Designing an antibody Fv against an ASCH domain-containing protein

The binder covers a patch of strands and adjoining loops on an ASCH domain-containing protein from Acidobacteriota. This surface mixes aromatic and aliphatic side chains with charged ones and exposed backbone. All structures and binding outcomes described here come from computation, and none has been measured.

Target sequence: MSTLPFDLFWAWLRQHPNCVQRVGTPKGALYDDDDLHWHLGEDGPRMVVQLIRGKRVVGEVVVDPEEITYVESLGEEQEGEHLFEAIKETKSRRLAAYYFVVAHGMVDEEEPSPPHGAVH

Starting Fv sequence: VH: QVQLVQSGAEVKKPGASVKVSCRASGYTFTDYGISWVRQAPGQGLEWMGWIDPEDGDTDYSQKLQGRVTMTTDTSTNTVYMELRTLQSDDTAVYYCARSGYYYTSSSEQFGMDVWGQGTTVTVSS VL: DVVMTQSPLSLPVTLGQPASISCRSSQSIPKKLAWGSLNWFQQGPGQSPRRLIYKISNRDSGVPDRFSGSGSGTDFTLKISRVEAEDVGVYYCMQTMQFPLTFGGGTKVEIK

Predicted complex (target, then binder):
Amino acid sequence: MSTLPFDLFWAWLRQHPNCVQRVGTPKGALYDDDDLHWHLGEDGPRMVVQLIRGKRVVGEVVVDPEEITYVESLGEEQEGEHLFEAIKETKSRRLAAYYFVVAHGMVDEEEPSPPHGAVH
Amino acid sequence: QVQLVQSGAEVKKPGASVKVSCRASGYTFTDYGISWVRQAPGQGLEWMGWIDPEDGDTDYSQKLQGRVTMTTDTSTNTVYMELRTLQSDDTAVYYCARSGYYYTSSSEQFGMDVWGQGTTVTVSS
Amino acid sequence: DVVMTQSPLSLPVTLGQPASISCRSSQSIPKKLAWGSLNWFQQGPGQSPRRLIYKISNRDSGVPDRFSGSGSGTDFTLKISRVEAEDVGVYYCMQTMQFPLTFGGGTKVEIK
């Protein structure tokens, strides 16, 4: 497993919203479905993950960057599905605040893009 | 060595409140959360809520929202659960259980690895 | 809420024979989620619950190796390879993926 800065992960995810399959916290999760799409928004300090049907927001997770020290890639849960966790770490404690299930994981945009499957 | 010791049995009338204590020992109190779970006679287990002793953050089951308050006292390593406006169907054994934060990425964050002995609360007229 | 459904509700077993308890979740549970995913508890008569299994398949300290957990997605199983008399009691699964933490309805294991 590997770690990356939250800002890098968030920026990538905003460019690839169709790869998001699930976003969760201990309080609940948003699940993808055939007639839904994702919007990852910023409004000043407010970061949100929204699940949208047509033009209606049907679910929302507020992402608090102060609760995130880094993102940890936990690898493939099953073929084509990758788990990432947003971790808050202090000297004495480590906890996951958010998780993301992402299709095909993060694709490195700086390599010559190998052929890859549909980004959803 | 890790131990959760709860306060004794309580008998209450409908409309009263109960406050159950759970004293932790054998570990660093603020490194772990505490969940409360109750069990009505002959019934299964029902999660009531969770508290983080480091900052007092709580999350309560929606069924009990507005009636339950969880607090901590770090000077005595004790968690308190108060349930207000008691009804007869609040008669149960109430358990505290340790819910983990720990230092490694493979740790279980909300498990219940250590349980108190239980506190019987009886609500009767 | 994530609903946990256990079957059977009652499981009479013969001493020395295997037993299997099923738990199904209403939402898929990732195997590697840091805050724990699927736990199994045993509650003997008049006792506090005791955790047997955490993160689907990890036995807690002091739990005999005749207990094993398995599963993925929405389907999870606790197996007892050879039931002993002290295994009587009620077994519960619990998900820790999201609040409210929810238990299955319980499976009563008894010797027939």

Residues are numbered sequentially along each chain. Binder residues are marked heavy or light, and each candidate is compared with the template, the best design so far.

1. What does light p.Leu33Tyr do in CDR-L1, where the leucine rests against target Tyr99? The candidate underperforms in silico, and the starting design remains the template. No reliable pose emerges, so the tyrosine's contacts are unknown. Its larger, stiffer ring may not fit the space that leucine occupies.

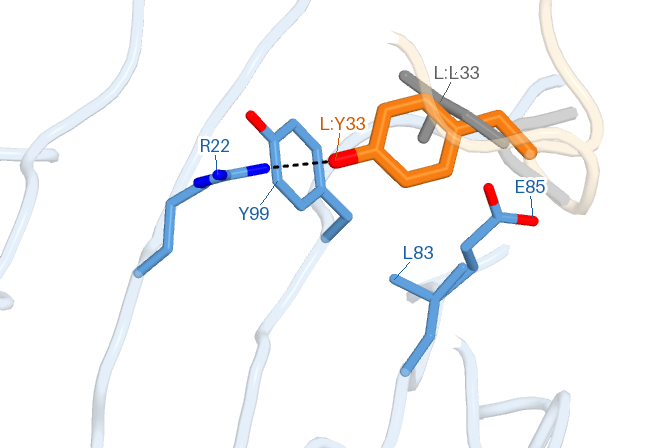
Light p.Leu33Tyr near target Arg22, Leu83, Glu85 and Tyr99, with the old side chain gray, the new one orange and target residues blue. Here and below, any dashes link polar atoms that lie close in one sampled model; the discussion ignores those that don't recur across predictions.

2. How does light p.Trp35Val + p.Gln98Phe fare? Light Trp35 in CDR-L1 lies against target Thr25, Pro26 and the stretch from Ala96 to Tyr99, while light Gln98 in CDR-L3 meets target Gly28. The calculation strongly disfavors the pair, and it is dropped. The binder cannot be placed with confidence. Losing the broad tryptophan ring is a plausible cause, but this candidate cannot separate the two swaps.

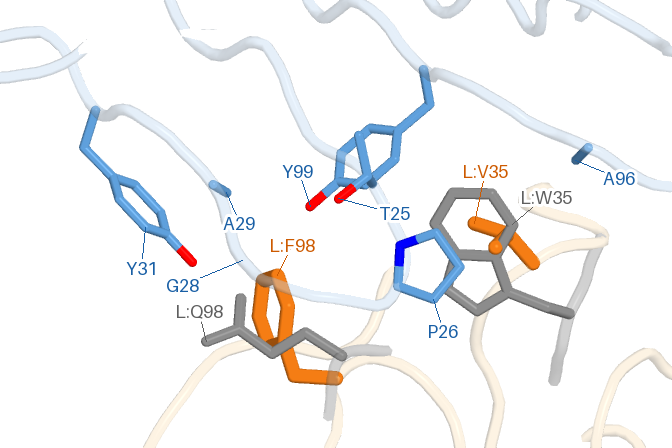
Light p.Trp35Val + p.Gln98Phe near target Thr25, Pro26, Gly28, Tyr31, Ala96 and Tyr99.

3. What follows from heavy p.Tyr103Asn, at a CDR-H3 tyrosine that only grazes target Ser92, Arg93 and Arg94? This candidate outperforms the template in silico and replaces it. The asparagine just brushes target Ser92 and Arg94, and light Lys32 loses a hydrogen bond to the backbone of target Glu76. These contacts do not explain the gain, though a small polar residue may sit more easily along this polar edge.

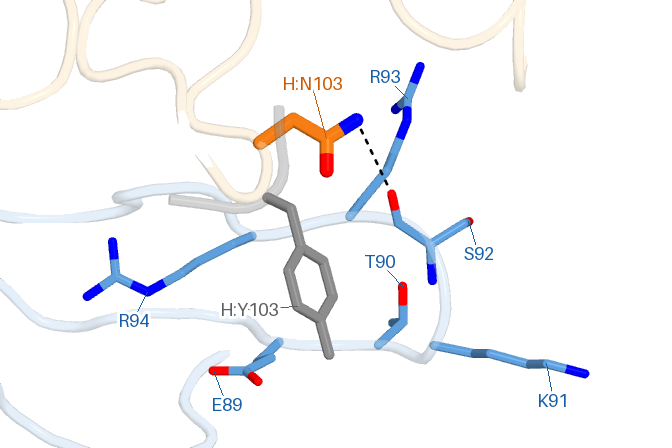
Heavy p.Tyr103Asn beside target Ser92, Arg93 and Arg94.

4. What is the effect of light p.Lys32Tyr? This CDR-L1 lysine hydrogen-bonds to the backbone of target Leu74, lies against Leu74 and Glu77, and bonds to Glu77 through its own backbone. The swap is disfavored by the calculation, so lysine stays. Tyrosine preserves the packing and the Glu77 bond but loses the bond to Leu74. A flexible, positive side chain probably suits the backbone oxygens and glutamates here better than a ring does.

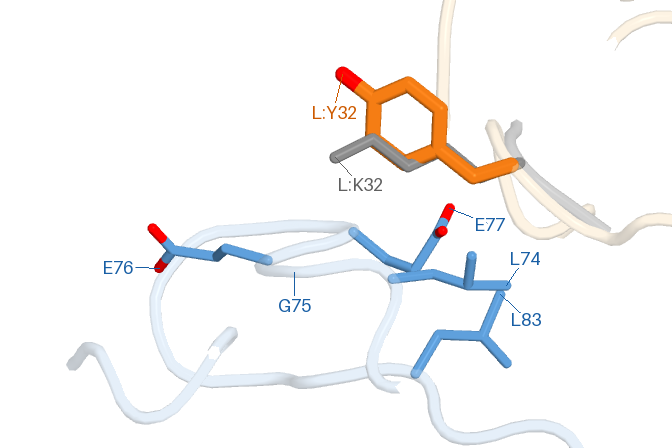
Light p.Lys32Tyr beside target Leu74, Gly75, Glu76 and Glu77.

5. Where does heavy p.Gln109Arg lead, given that this CDR-H3 glutamine hydrogen-bonds to the backbone of target Ala96? The calculation favors the swap, and it joins the template. The arginine makes only glancing contact with target Pro26, the Ala96 bond disappears, and heavy Tyr101 no longer rests on target Leu95. The modelled contacts leave this improvement unexplained.

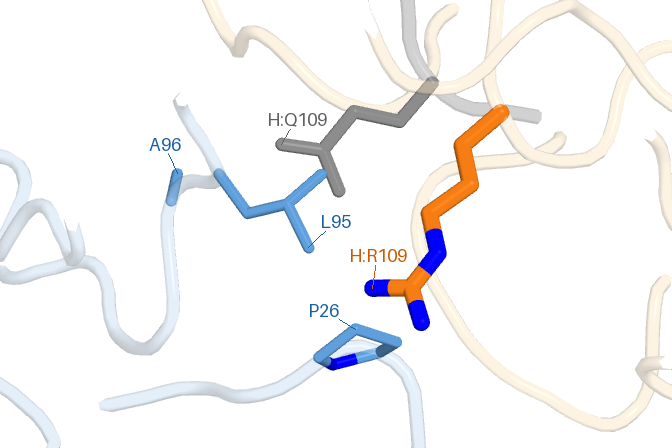
Heavy p.Gln109Arg near target Pro26, Leu95 and Ala96.

6. What happens with heavy p.Asp59Asn, at a CDR-H2 aspartate that forms a salt bridge with target Lys27? The candidate ties with the template in silico and is not kept. Neutral asparagine loses the bridge and hardly reaches the lysine. The charge pair seems to contribute little, perhaps because water competes for both partners.

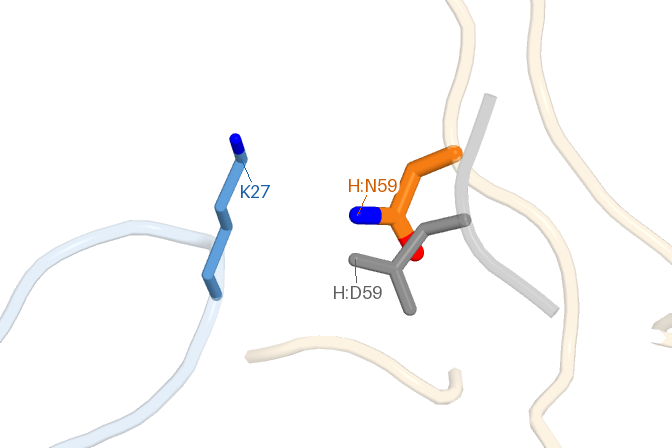
Heavy p.Asp59Asn and target Lys27.

7. What comes of heavy p.Glu54Tyr + light p.Pro30Leu? Heavy Glu54 in CDR-H2 has a salt bridge with target Arg93, and light Pro30 in CDR-L1 touches target Glu77. Together the swaps outperform the template in silico, and both are carried forward. The tyrosine lies against target Arg93 and hydrogen-bonds to Ser92, while the leucine contacts target Arg22, Glu77, Tyr99 and Val101. Light Lys32 regains its bond to target Glu76, and light Trp35 loses touch with target Tyr98. Broader packing at either site could account for the gain, but neither swap can be credited alone.

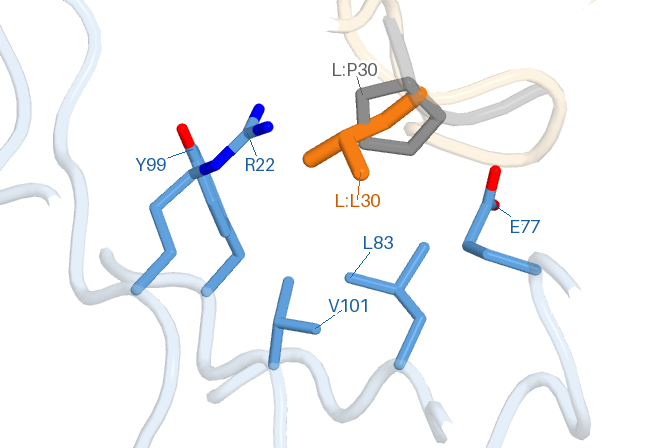
Light p.Pro30Leu among target Arg22, Glu77, Leu83, Tyr99 and Val101.

8. How does the interface respond to light p.Phe99Leu? This CDR-L3 phenylalanine covers target Pro26 and Lys27 and shares a backbone-to-backbone hydrogen bond with Pro26. The candidate is disfavored by the calculation and set aside. Leucine holds both Pro26 contacts but no longer packs against Lys27, suggesting that the ring's extra reach matters. Farther away, heavy Tyr54 loses its bond to target Ser92, and heavy Asn103 loses one it makes in the template to the backbone of target Arg94.

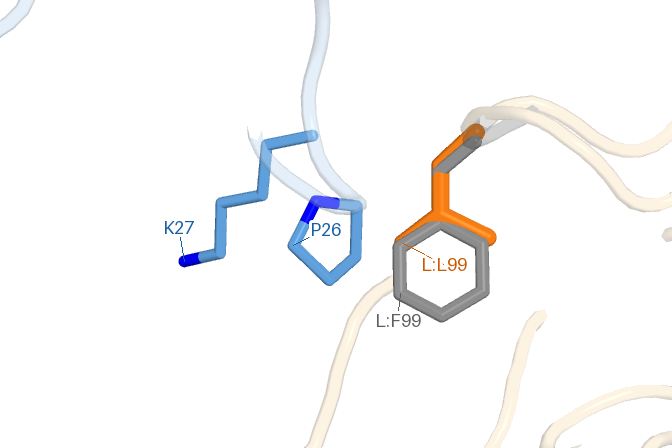
Light p.Phe99Leu beside target Pro26 and Lys27.

9. What does heavy p.Asp59Glu do, lengthening the acid that pairs with target Lys27? The calculation has no real preference, so aspartate remains. Glutamate forms the same salt bridge. Since asparagine also scores level, this position appears tolerant of modest changes in length or charge.

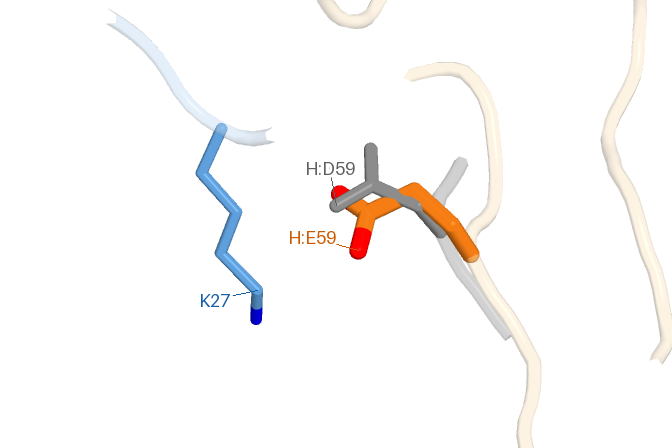
Heavy p.Asp59Glu and target Lys27.

10. How does heavy p.Tyr102Arg + light p.Lys32Phe compare? Heavy Tyr102 in CDR-H3 rests on target Arg93 and Leu95. Light Lys32 bonds to the backbone of target Leu74 and Glu76 and touches Leu74 and Glu77. In silico the pair underperforms, leaving the template unchanged. The new arginine puts positive charge close to target Arg93. Phenylalanine packs against target Glu76 and Glu77 and keeps the backbone bond to Glu77, but cannot make lysine's side-chain bonds. Heavy Tyr54 and Asn103 also lose their bonds to target Ser92 and Arg94. Repulsion and lost bonding may both contribute, and the latter would fit the earlier result with tyrosine at light position 32.

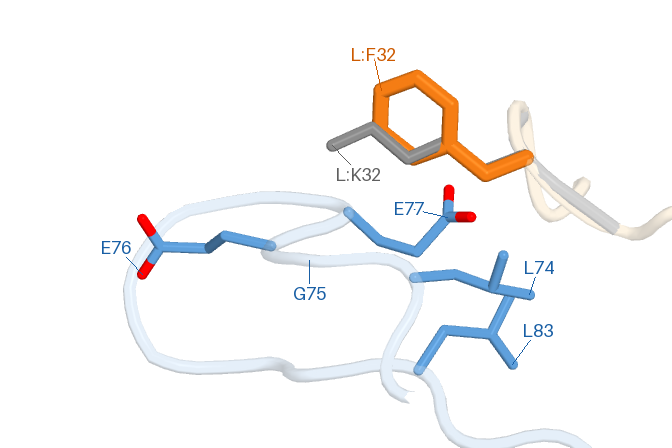
Light p.Lys32Phe beside target Leu74, Gly75, Glu76 and Glu77.

11. What changes with heavy p.Tyr54Phe, where the tyrosine lies on target Arg93 and hydrogen-bonds to Ser92? The two designs perform about equally in silico, and tyrosine is retained. Phenylalanine keeps the Arg93 packing without the Ser92 bond, so the hydroxyl appears dispensable.

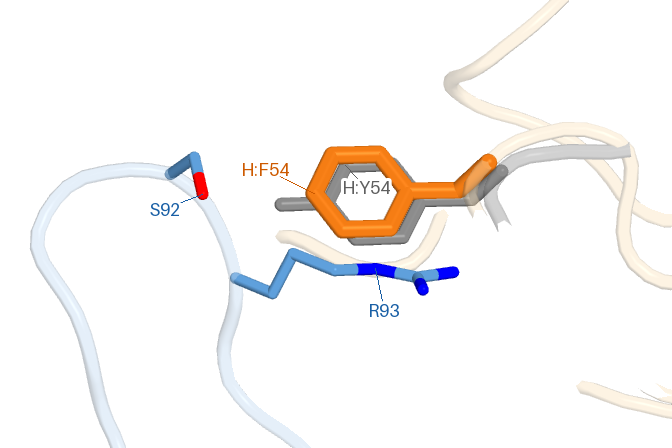
Heavy p.Tyr54Phe beside target Ser92 and Arg93.

12. What results from light p.Trp35Lys, with the tryptophan now contacting target Thr25, Pro26, Ala96 and Tyr99? The candidate underperforms by a wide margin in silico and is discarded. Lysine finds no stable contact, and the interface rearranges. Among other shifts, heavy Asp57 takes over target Lys27 from heavy Asp59, heavy Tyr101 replaces heavy Arg109 against target Leu95, and heavy Asn103 loses its bond to target Arg94. A slender, charged chain probably cannot substitute for a flat ring on this largely nonpolar patch, which also fits the result for the valine-containing pair.

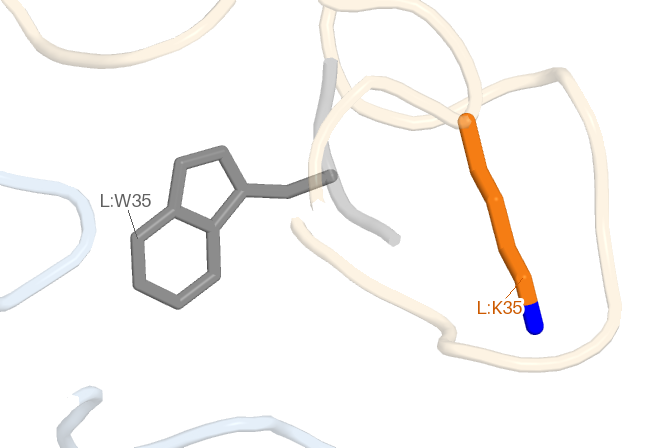
Light p.Trp35Lys, with the old binder laid onto the new pose and no target residue close enough to draw.

13. What about light p.Leu30Asp, at the leucine nestled among target Arg22, Glu77, Tyr99 and Val101? It is heavily disfavored by the calculation, and leucine stays. Aspartate forms a salt bridge with target Arg22 but presses against the like-charged Glu77 and gives up Tyr99 and Val101. Light Ser28 also loses its backbone bond to target Arg22. Repulsion and lost nonpolar packing likely outweigh the new bridge.

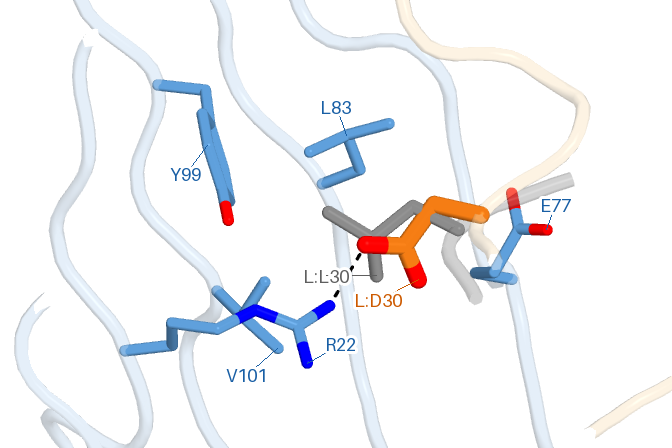
Light p.Leu30Asp among target Arg22, Glu77, Leu83, Tyr99 and Val101.

14. What does heavy p.Ser105Gln do at a CDR-H3 serine that scarcely meets target Arg94? The calculation rates it about level with the template, and it is not adopted. Glutamine does pack against the arginine, but added contact at this margin seems to be worth little.

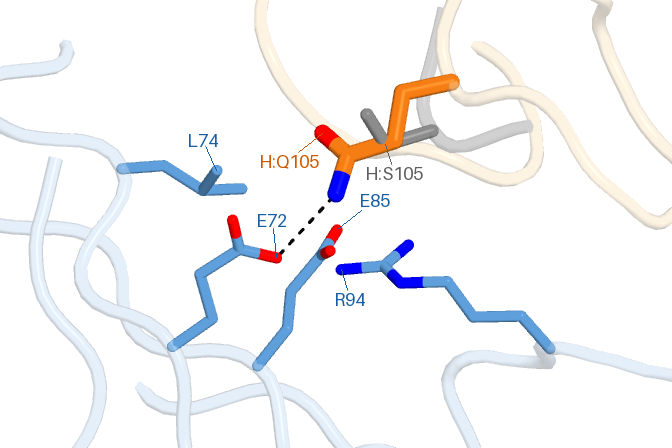
Heavy p.Ser105Gln near target Glu72, Leu74, Glu85 and Arg94.

The best design overall is candidate 7, which carries heavy p.Glu54Tyr + p.Tyr103Asn + p.Gln109Arg and light p.Pro30Leu. It far outperforms the starting design in silico, and its interface is predicted with confidence.

Final Fv sequence: VH: QVQLVQSGAEVKKPGASVKVSCRASGYTFTDYGISWVRQAPGQGLEWMGWIDPYDGDTDYSQKLQGRVTMTTDTSTNTVYMELRTLQSDDTAVYYCARSGYYNTSSSERFGMDVWGQGTTVTVSS VL: DVVMTQSPLSLPVTLGQPASISCRSSQSILKKLAWGSLNWFQQGPGQSPRRLIYKISNRDSGVPDRFSGSGSGTDFTLKISRVEAEDVGVYYCMQTMQFPLTFGGGTKVEIK

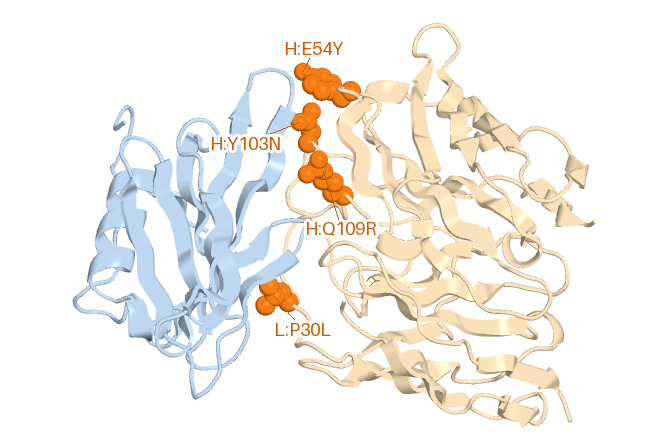
The whole final complex, with the target pale blue, the binder pale orange and side chains that differ from the start as orange spheres.

For this target, the predictions favor an interface built around CDR-L1. Light Trp35 supplies a broad aromatic face over target Thr25, Pro26, Ala96 and Tyr99. Light position 30 suits an uncharged, nonpolar side chain, with leucine reaching target Tyr99 and Val101. Light Lys32 offers a flexible, positive hydrogen-bond donor to the target backbone, light position 33 prefers leucine to tyrosine, and light position 99 prefers phenylalanine to leucine over target Pro26 and Lys27.

On the heavy chain, the favored design sets rings at positions 54 and 102 against target Arg93, which also pairs with heavy Asp52. Heavy Asn103 bonds to the backbone of target Ser92 and Arg94, and heavy Arg109 lies on target Leu95. Heavy positions 59 and 105 tolerate the swaps tried. The predictions argue against giving up light Trp35, putting a ring at light position 32 or 33, and placing an acid beside target Glu77, even when it gains a salt bridge. Less certainly, they also discourage positive charge next to target Arg93.